# A helical minibinder against a Yersinia DUF3757 protein

The starting design was a 63-residue minibinder, two helices joined by a short loop. Its first helix lay across the strands of the target, a DUF3757 domain-containing protein from Yersinia.

Target sequence: MTTKLVALSLFLFSQYILADEKFSCPSKSEINHQQGVYTSNDGKWLGVSLGTENNGYINSFMHVIYIPYKNLDQKIGTLTSCKYSLEFGSVDMYFRDEDSLGDGGMYLSIEGEINWLKSPELLYGSEAYMCTATHTNQCILKRLTHDIVSAYKATF

Starting binder: SDLDQQEETLELIVEALKLKLKRLKKLAKFGGDGVEEEIEEVKEQIKEVEEELKEVRKKRAEQ

Predicted starting complex, target first:
Amino acid sequence: MTTKLVALSLFLFSQYILADEKFSCPSKSEINHQQGVYTSNDGKWLGVSLGTENNGYINSFMHVIYIPYKNLDQKIGTLTSCKYSLEFGSVDMYFRDEDSLGDGGMYLSIEGEINWLKSPELLYGSEAYMCTATHTNQCILKRLTHDIVSAYKATF
Amino acid sequence: SDLDQQEETLELIVEALKLKLKRLKKLAKFGGDGVEEEIEEVKEQIKEVEEELKEVRKKRAEQ
Repeated sequence: MTTKLVALSLFLFSQYILADEKFSCPSKSEINHQQGVYTSNDGKWLGVSLGTENNGYINSFMHVIYIPYKNLDQKIGTLTSCKYSLEFGSVDMYFRDEDSLGDGGMYLSIEGEINWLKSPELLYGSEAYMCTATHTNQCILKRLTHDIVSAYKATF
Repeated sequence: SDLDQQEETLELIVEALKLKLKRLKKLAKFGGDGVEEEIEEVKEQIKEVEEELKEVRKKRAEQ
């Protein structure tokens, strides 16, 4: 009985450690605006509107673009930014790198996720994928663990 | 003060541009091509904002 309980606990703990973490752009209701600076409530996203042609409150989420890294078997990639329309123009929001994997914490996968459509043209030499769903929680990525990323880097 | 707020805003603009630059450099590191022009454009944008930040800091020091 004691041996089975220890084995079960280790099994459950291992499954938790290997679970992918969902990652998505902030919803517009989570974004604050002050004088051309856009910040998310959790402090993890930052955007700035440059020039007078990009101004105002966030109107809607426009899209997010996923770009696979060419030399990591194209199964791992990053997003460029989360783009939102404003009253005038648009703003790009960037993830602030609070998770120190040493490489900025932007190792993402869209494998198995819906709502990602392949772009008809290459971006930076890679097949890019776009999610234009109305709400940011419909554009889901999986954030990969350090061990998985290290295994891919060692192979490529 | 008005200058204090201007300085804080410019510092956040520099941070946002540096985040963009970091993403572009990572794409280049992992085999992306055609990214070098955008990297240089962002570097120039950072330089321009840092010069403006320097002017605001100078004005604050004169108050």

All structures and effects described here came from structure prediction, and binding was never measured.

The binder's Leu12, Ile13, Ala16 and Leu19 covered a hydrophobic patch formed by target Val37, Leu46, Val48 and Tyr94. Farther along, binder Leu27, the loop and the second helix gathered around target Tyr124. Residues numbered above 63 always belong to the target.

## The first helix and the loop

The first variant combined L12M, A16Y, K26L and F30K. Binder Leu12 and Ala16 had rested on target Leu46, and Lys26 and Phe30 on Tyr69. Predicted binding was essentially unchanged. Tyr16 reached more of the hydrophobic patch, while Leu26 lost a hydrogen bond to Asp103 and Lys30 approached the like-charged Lys153. Gains and losses may have cancelled.

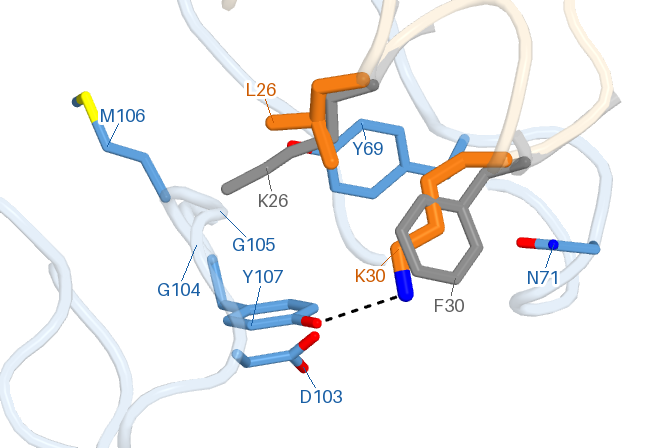
F30K and K26L near target Tyr69, Asn71 and Tyr107, with old side chains gray, new ones orange and target residues blue. Here and below, any dashes link polar atoms that lie close in one sampled model; only those that persist from model to model count as bonds in the text.

G32A and D33P altered the binder loop, where Gly32 had grazed the target and Asp33 had made a salt bridge to Lys70 and a backbone hydrogen bond with Tyr124. The calculation disfavored the pair. Ala32 met Tyr124, but Pro33 kept neither bond. Proline lacks an amide hydrogen and restricts the backbone, which may have suited this loop poorly.

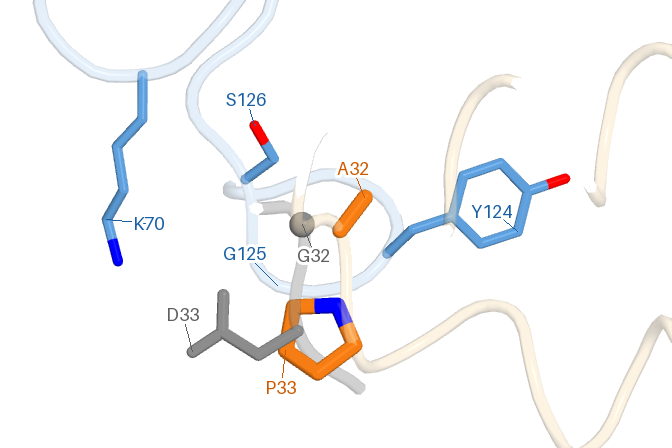
D33P and G32A beside target Lys70 and Tyr124.

F30R and G31A replaced a ring lying against Tyr69, Leu72 and Tyr107 and a glycine skimming Lys70. They were predicted to impair binding severely. Arg30 packed less widely and sat near Lys153, and binder Leu27 left Tyr69 and Thr78. Since lysine had been tolerated at position 30, charge repulsion alone seemed an insufficient explanation.

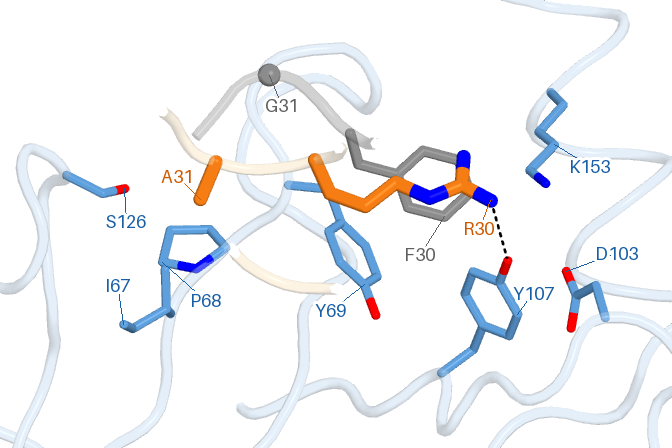
F30R and G31A with target Tyr69, Tyr107 and Lys153.

Next came Q5F, L19V, K20R and V35A. Binder Gln5 had hydrogen-bonded to target Gln35, Leu19 had spanned target Leu46, Tyr94 and Arg96, and binder Lys20 and Val35 had touched Tyr94 and Tyr124, respectively. This variant was strongly disfavored by the calculation. Val19 retained only Tyr94, whereas the other new residues kept their partners, suggesting that valine's short reach contributed.

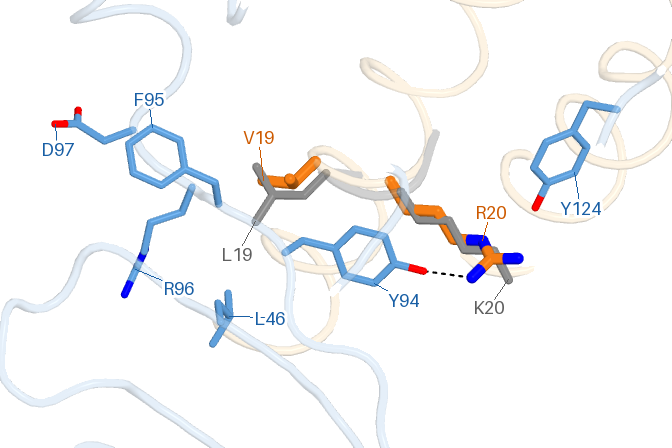
L19V and K20R against target Leu46, Tyr94 and Arg96.

## The middle of the interface and Tyr124

R23M was paired with G32A. Binder Arg23 had touched Met106 and hydrogen-bonded to the Phe95 backbone, while Gly32 had made little contact. The calculation favored this variant, which replaced the start as the running best. Met23 settled on Thr80, Ala32 stayed peripheral, and the loop's backbone bond to Tyr124 passed from Asp33 to Gly34. An uncharged side chain may have been easier to bury at position 23, though neither mutation was tested alone.

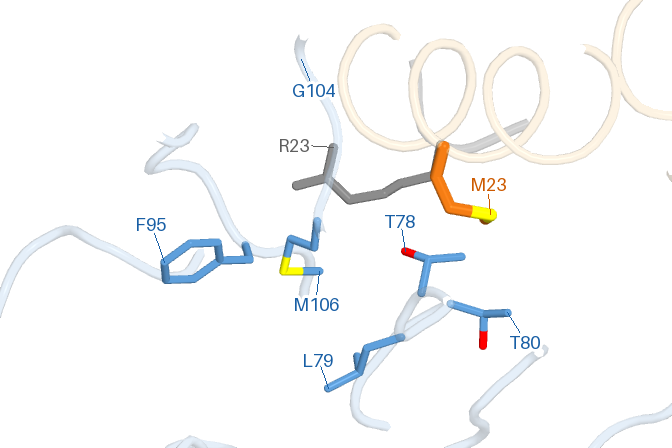
R23M among target Thr80, Phe95 and Met106.

On that background, K22R, K26I, A32V and D33Q changed the largely unengaged Lys22 and Ala32, along with Lys26, bonded to Asp103 and Tyr107, and Asp33, paired with Lys70. The calculation was indifferent. Arg22 bonded to the Phe95 backbone and Ile26 lay against Tyr69, Gly104 and Gly105, perhaps offsetting the lost polar contacts.

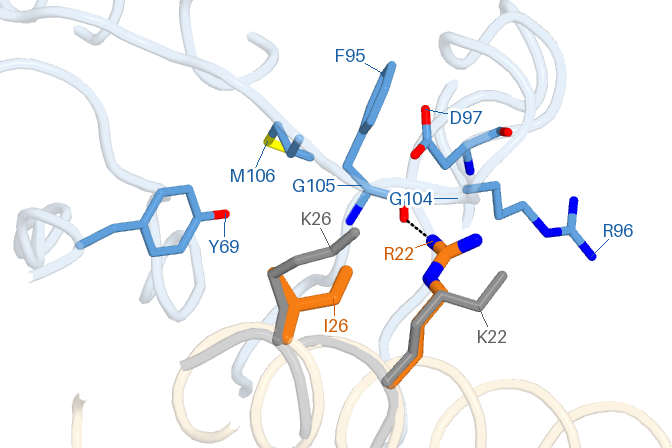
K26I and K22R near target Tyr69, Phe95 and Gly104.

Another variant carried K22R, K26H, F30N and K59A. Binder Lys26 and Phe30 had shared Tyr69 and Tyr107, while Lys22 and Lys59 had no lasting partners. Predicted binding held level, and the running best stayed. His26 moved to Asp103 and Gly105, and Asn30 preserved the backbone bonds to Lys70 and Asn71, so the phenyl ring appeared dispensable.

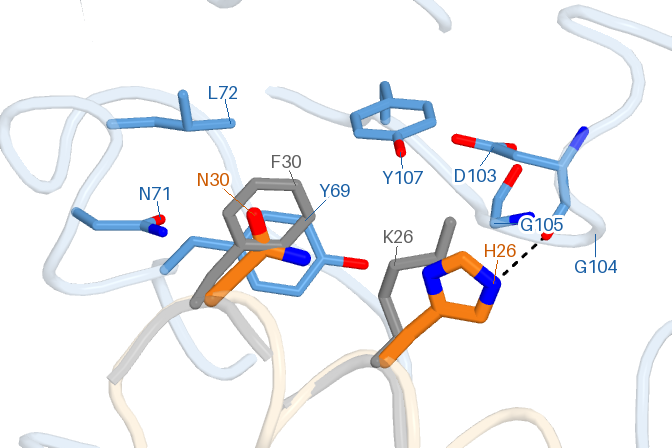
K26H and F30N with target Tyr69, Asn71 and Asp103.

K20Q, M23R, L24S and K29D replaced residues touching Tyr94, Thr80, Tyr124 and, faintly, Asn71. Together they were predicted to impair binding. Gln20 kept Tyr94 and Arg23 bonded to Thr78, but Ser24 and Asp29 lost touch with the target. Restoring the charge at 23 and removing leucine from Tyr124 were both plausible costs.

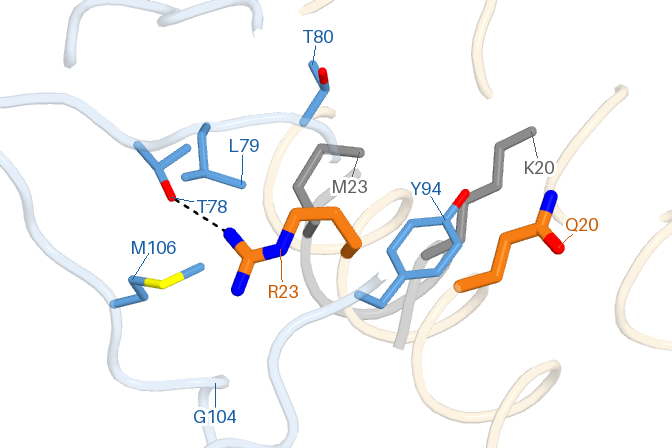
M23R and K20Q beside target Thr78, Thr80 and Tyr94.

K22E and A32M changed a free lysine and an alanine that brushed Lys70 and Tyr124. The result was disfavored by the calculation. Glu22 found no partner, while Met32 pressed against Ile67, Tyr69, Lys70 and Tyr124. Its bulk may have displaced neighbors, since binder Lys26 lost its bond to Asp103 and Leu27 left Thr78.

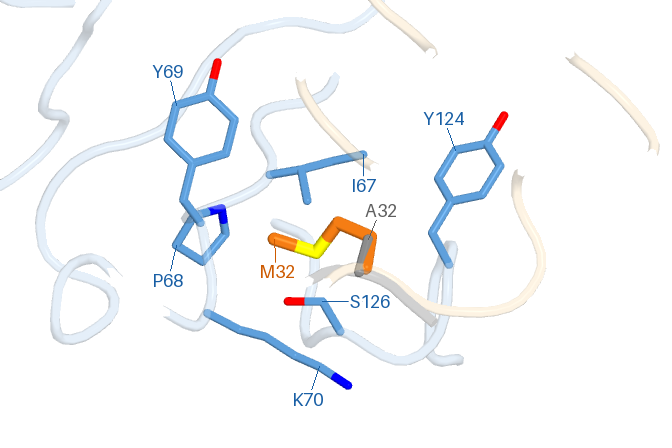
A32M among target Ile67, Tyr69, Lys70 and Tyr124.

E15K and L27A affected two separate sites: binder Glu15 had formed a salt bridge with Arg96, and Leu27 had nestled among Ile67, Tyr69, Thr78 and Tyr124. The predicted impairment was large. Lys15 put a positive charge beside Arg96, and Ala27 scarcely reached Tyr69. Repulsion, lost hydrophobic packing or both could have been responsible.

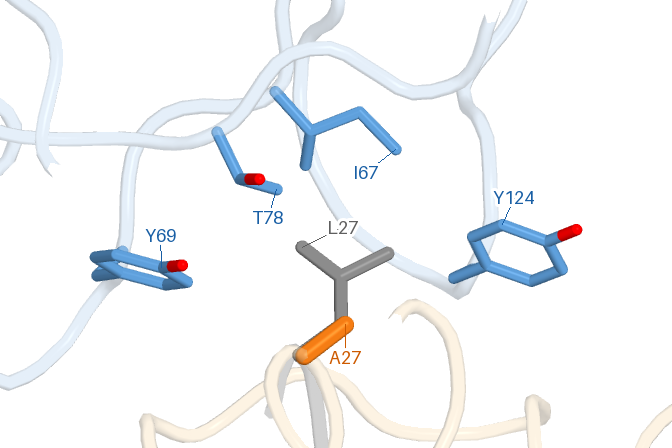
L27A with target Ile67, Tyr69, Thr78 and Tyr124.

L27W and E38L exchanged two binder residues that had leaned on Tyr124. The calculation strongly disfavored them. Leu38 kept that contact, but Trp27 gave up Tyr69 and Thr78 for Leu123 and a hydrogen bond to Ser126. The indole was perhaps too large for the space leucine had filled.

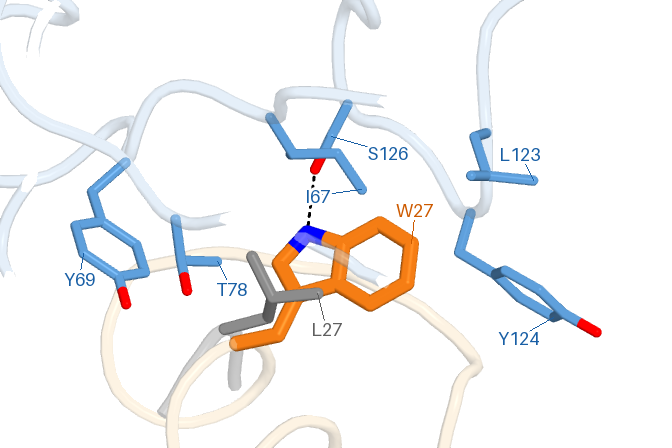
L27W near target Ile67, Leu123, Tyr124 and Ser126.

## Both ends of the first helix

T9I, F30N, G34H and E50K came together. In the binder, Thr9 had grazed target Gln35 and Val37, Phe30 had lain against Tyr69, Leu72 and Tyr107, Gly34 had bonded to Tyr124, and Glu50 had been free. The set was predicted to improve binding and became the running best. Ile9 packed against target Gln34, Gln35 and Val37, and Asn30 hydrogen-bonded to the backbone of Pro68 and Lys70. Binder His34 and Lys50 had no stable partners. Because F30N had earlier appeared in a neutral variant, the extended hydrophobic face at Ile9 was an attractive but unproven explanation.

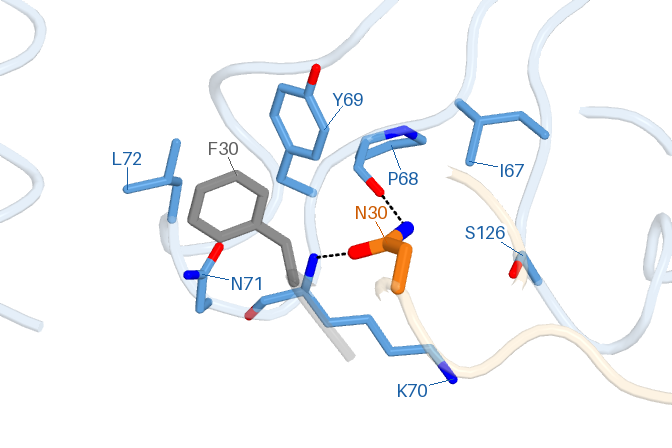
F30N beside target Pro68, Tyr69 and Lys70.

K29Y and N30K then replaced the unengaged Lys29 and that backbone-bonding asparagine. This pair was disfavored by the calculation. Tyr29 only skimmed Asn71, while Lys30 lost the Pro68 bond and approached Lys153. Asparagine's short amide may have matched this stretch of backbone better.

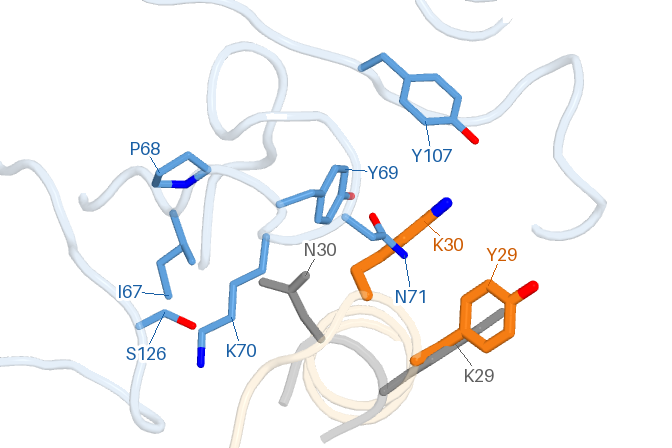
N30K and K29Y with target Pro68, Lys70 and Asn71.

Before L17E, K20R, K22R and N30P, binder Leu17 had covered target Val48 and Leu50, Lys20 had touched Tyr94, Lys22 had paired with Glu98, and Asn30 had held Pro68 and Lys70. The mutations were predicted to impair binding. Arg20 kept Tyr94 and Arg22 shifted to Gly104, but Glu17 and Pro30 largely disengaged. A charge beside hydrophobic residues and a proline at the helix end were likely liabilities.

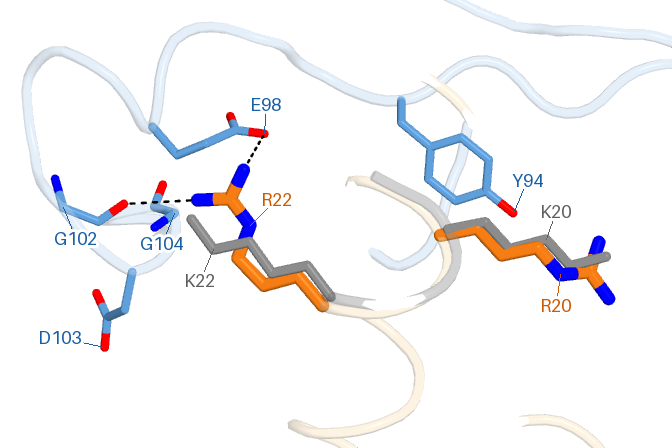
K22R and K20R near target Tyr94, Glu98 and Gly104.

I13T, M23Q, K25Q and N30H followed. Binder Ile13 had contacted target Val37, Val48 and Leu50, Met23 had spanned Thr80 and Tyr94, Lys25 had been free, and Asn30 had bonded to Pro68 and Lys70. The calculation disfavored the combination. Gln23 and His30 formed new hydrogen bonds, but Thr13 kept only target Val48 and Gln23 left Tyr94. The polar gains apparently did not repay the lost packing.

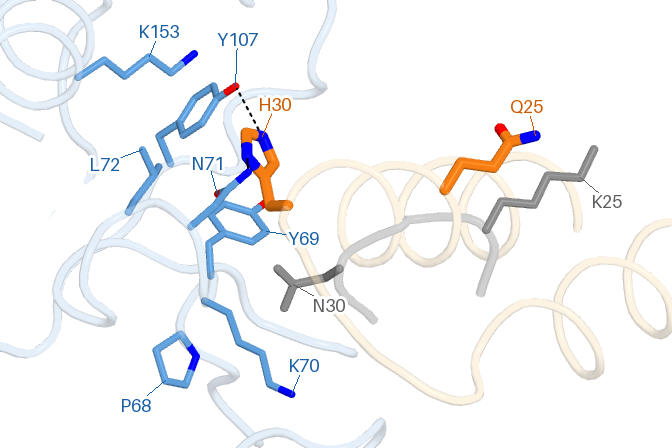
N30H and K25Q with target Tyr69, Asn71 and Tyr107.

## The hydrophobic patch and the interface edge

I9L, L12P, K20S and L24V changed Ile9 and Leu12, both on target Val37, together with Lys20 on Tyr94 and Leu24 at the fringe of Tyr124. A severe impairment of binding was predicted. Leu9 loosened, Pro12 lost target Leu46, and binder Ala16 left target Gly47 and Val48. Proline within the helix probably disturbed the packing face.

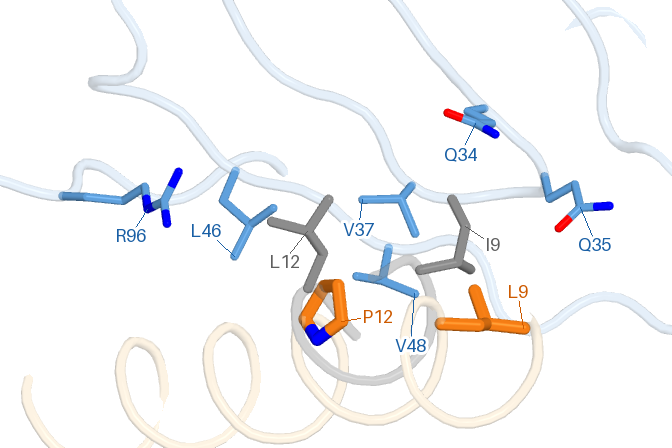
I9L and L12P against target Gln35, Val37 and Leu46.

I9H, L19V, K20L and K22G replaced Ile9 on target Val37, Leu19 and Lys20 on Tyr94, and the lysine paired with Glu98. The calculation disfavored this variant heavily. The binder shifted position, with His9 moving to target Val48, Val19 again keeping only Tyr94, and Gly22 losing the salt bridge. Reduced packing and a helix-weakening glycine may both have contributed.

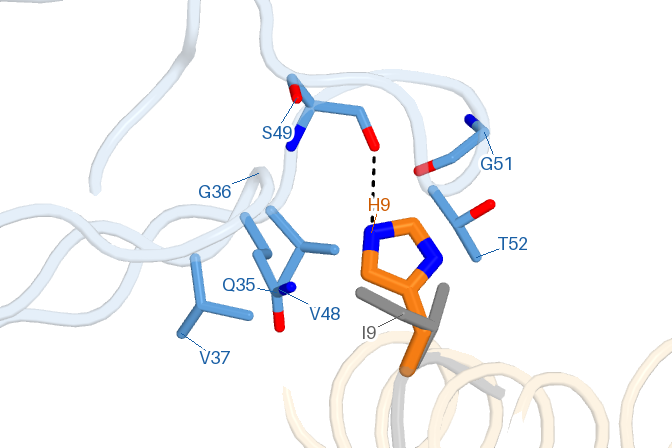
I9H near target Gln35, Val37 and Val48, with the old binder superimposed on the new pose.

L12Q, L17Y, L19Y and A32G altered three leucines on the hydrophobic patch and an alanine that by then rested on Tyr124. They were predicted to impair binding. Gln12 kept only target Val37, Tyr19 kept only Arg96, and Tyr17 and Gly32 made glancing contacts. Leucine seemed to fit this surface better than the polar or aromatic replacements.

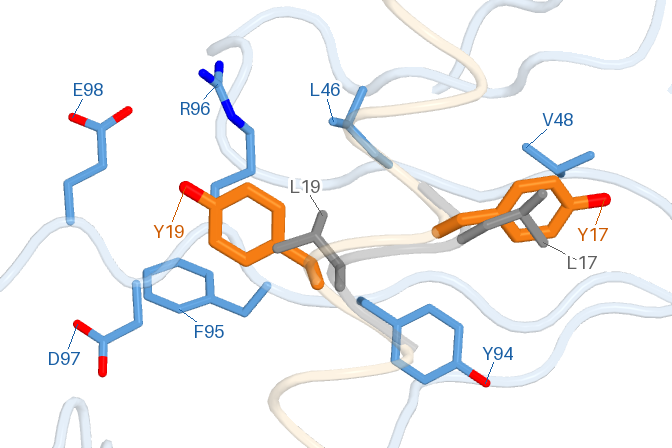
L19Y and L17Y with target Leu46, Val48, Tyr94 and Arg96.

K26I and E36Q changed a lysine lying on Tyr69 and Thr78 and a glutamate with no steady partner. The calculation showed no clear preference, leaving the running best in place. Ile26 touched its surroundings only lightly and binder Lys22 lost its salt bridge, suggesting that neither position's contacts were critical.

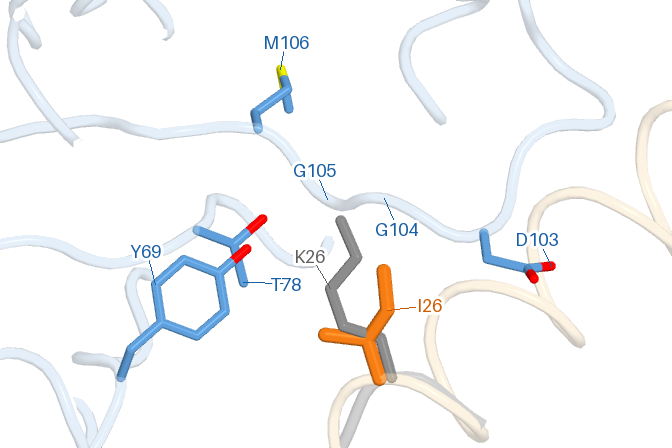
K26I beside target Tyr69, Thr78 and Asp103.

## The whole interface

The best design overall carried T9I, R23M, F30N, G32A, G34H and E50K. It was favored over the start, and its interface was predicted with confidence.

Final binder: SDLDQQEEILELIVEALKLKLKMLKKLAKNGADHVEEEIEEVKEQIKEVKEELKEVRKKRAEQ

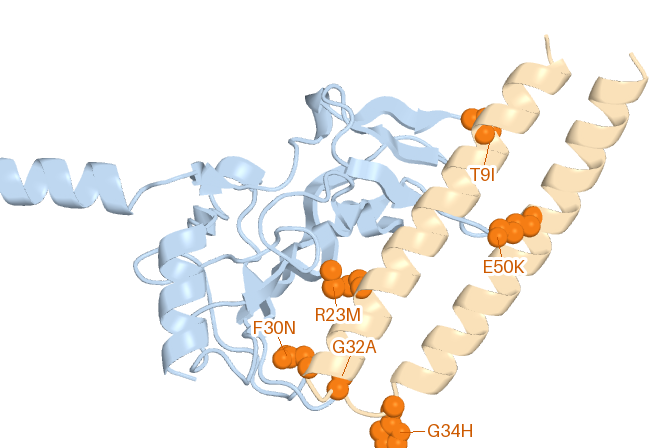
The final complex, with the target pale blue, the binder pale orange and side chains that differ from the start as orange spheres.

The predictions favored an unbroken first helix presenting aliphatic side chains to the target's strands: Ile9, Leu12, Ile13, Leu17 and Leu19 over the hydrophobic patch, Met23 on target Thr80, and a medium-sized Leu27 between target Ile67 and Tyr124. Around that core, they favored Glu15 opposite target Arg96, Asn30 against the target backbone, and a small residue at 32. Binder position 26 accepted varied side chains.

Because mutations always came in groups, these individual preferences remain inferences. The changes to avoid, as far as the predictions showed, were prolines in the contacting helix or loop, polar residues on the hydrophobic face, a positive charge facing target Arg96, and smaller or bulkier replacements for Leu19 and Leu27.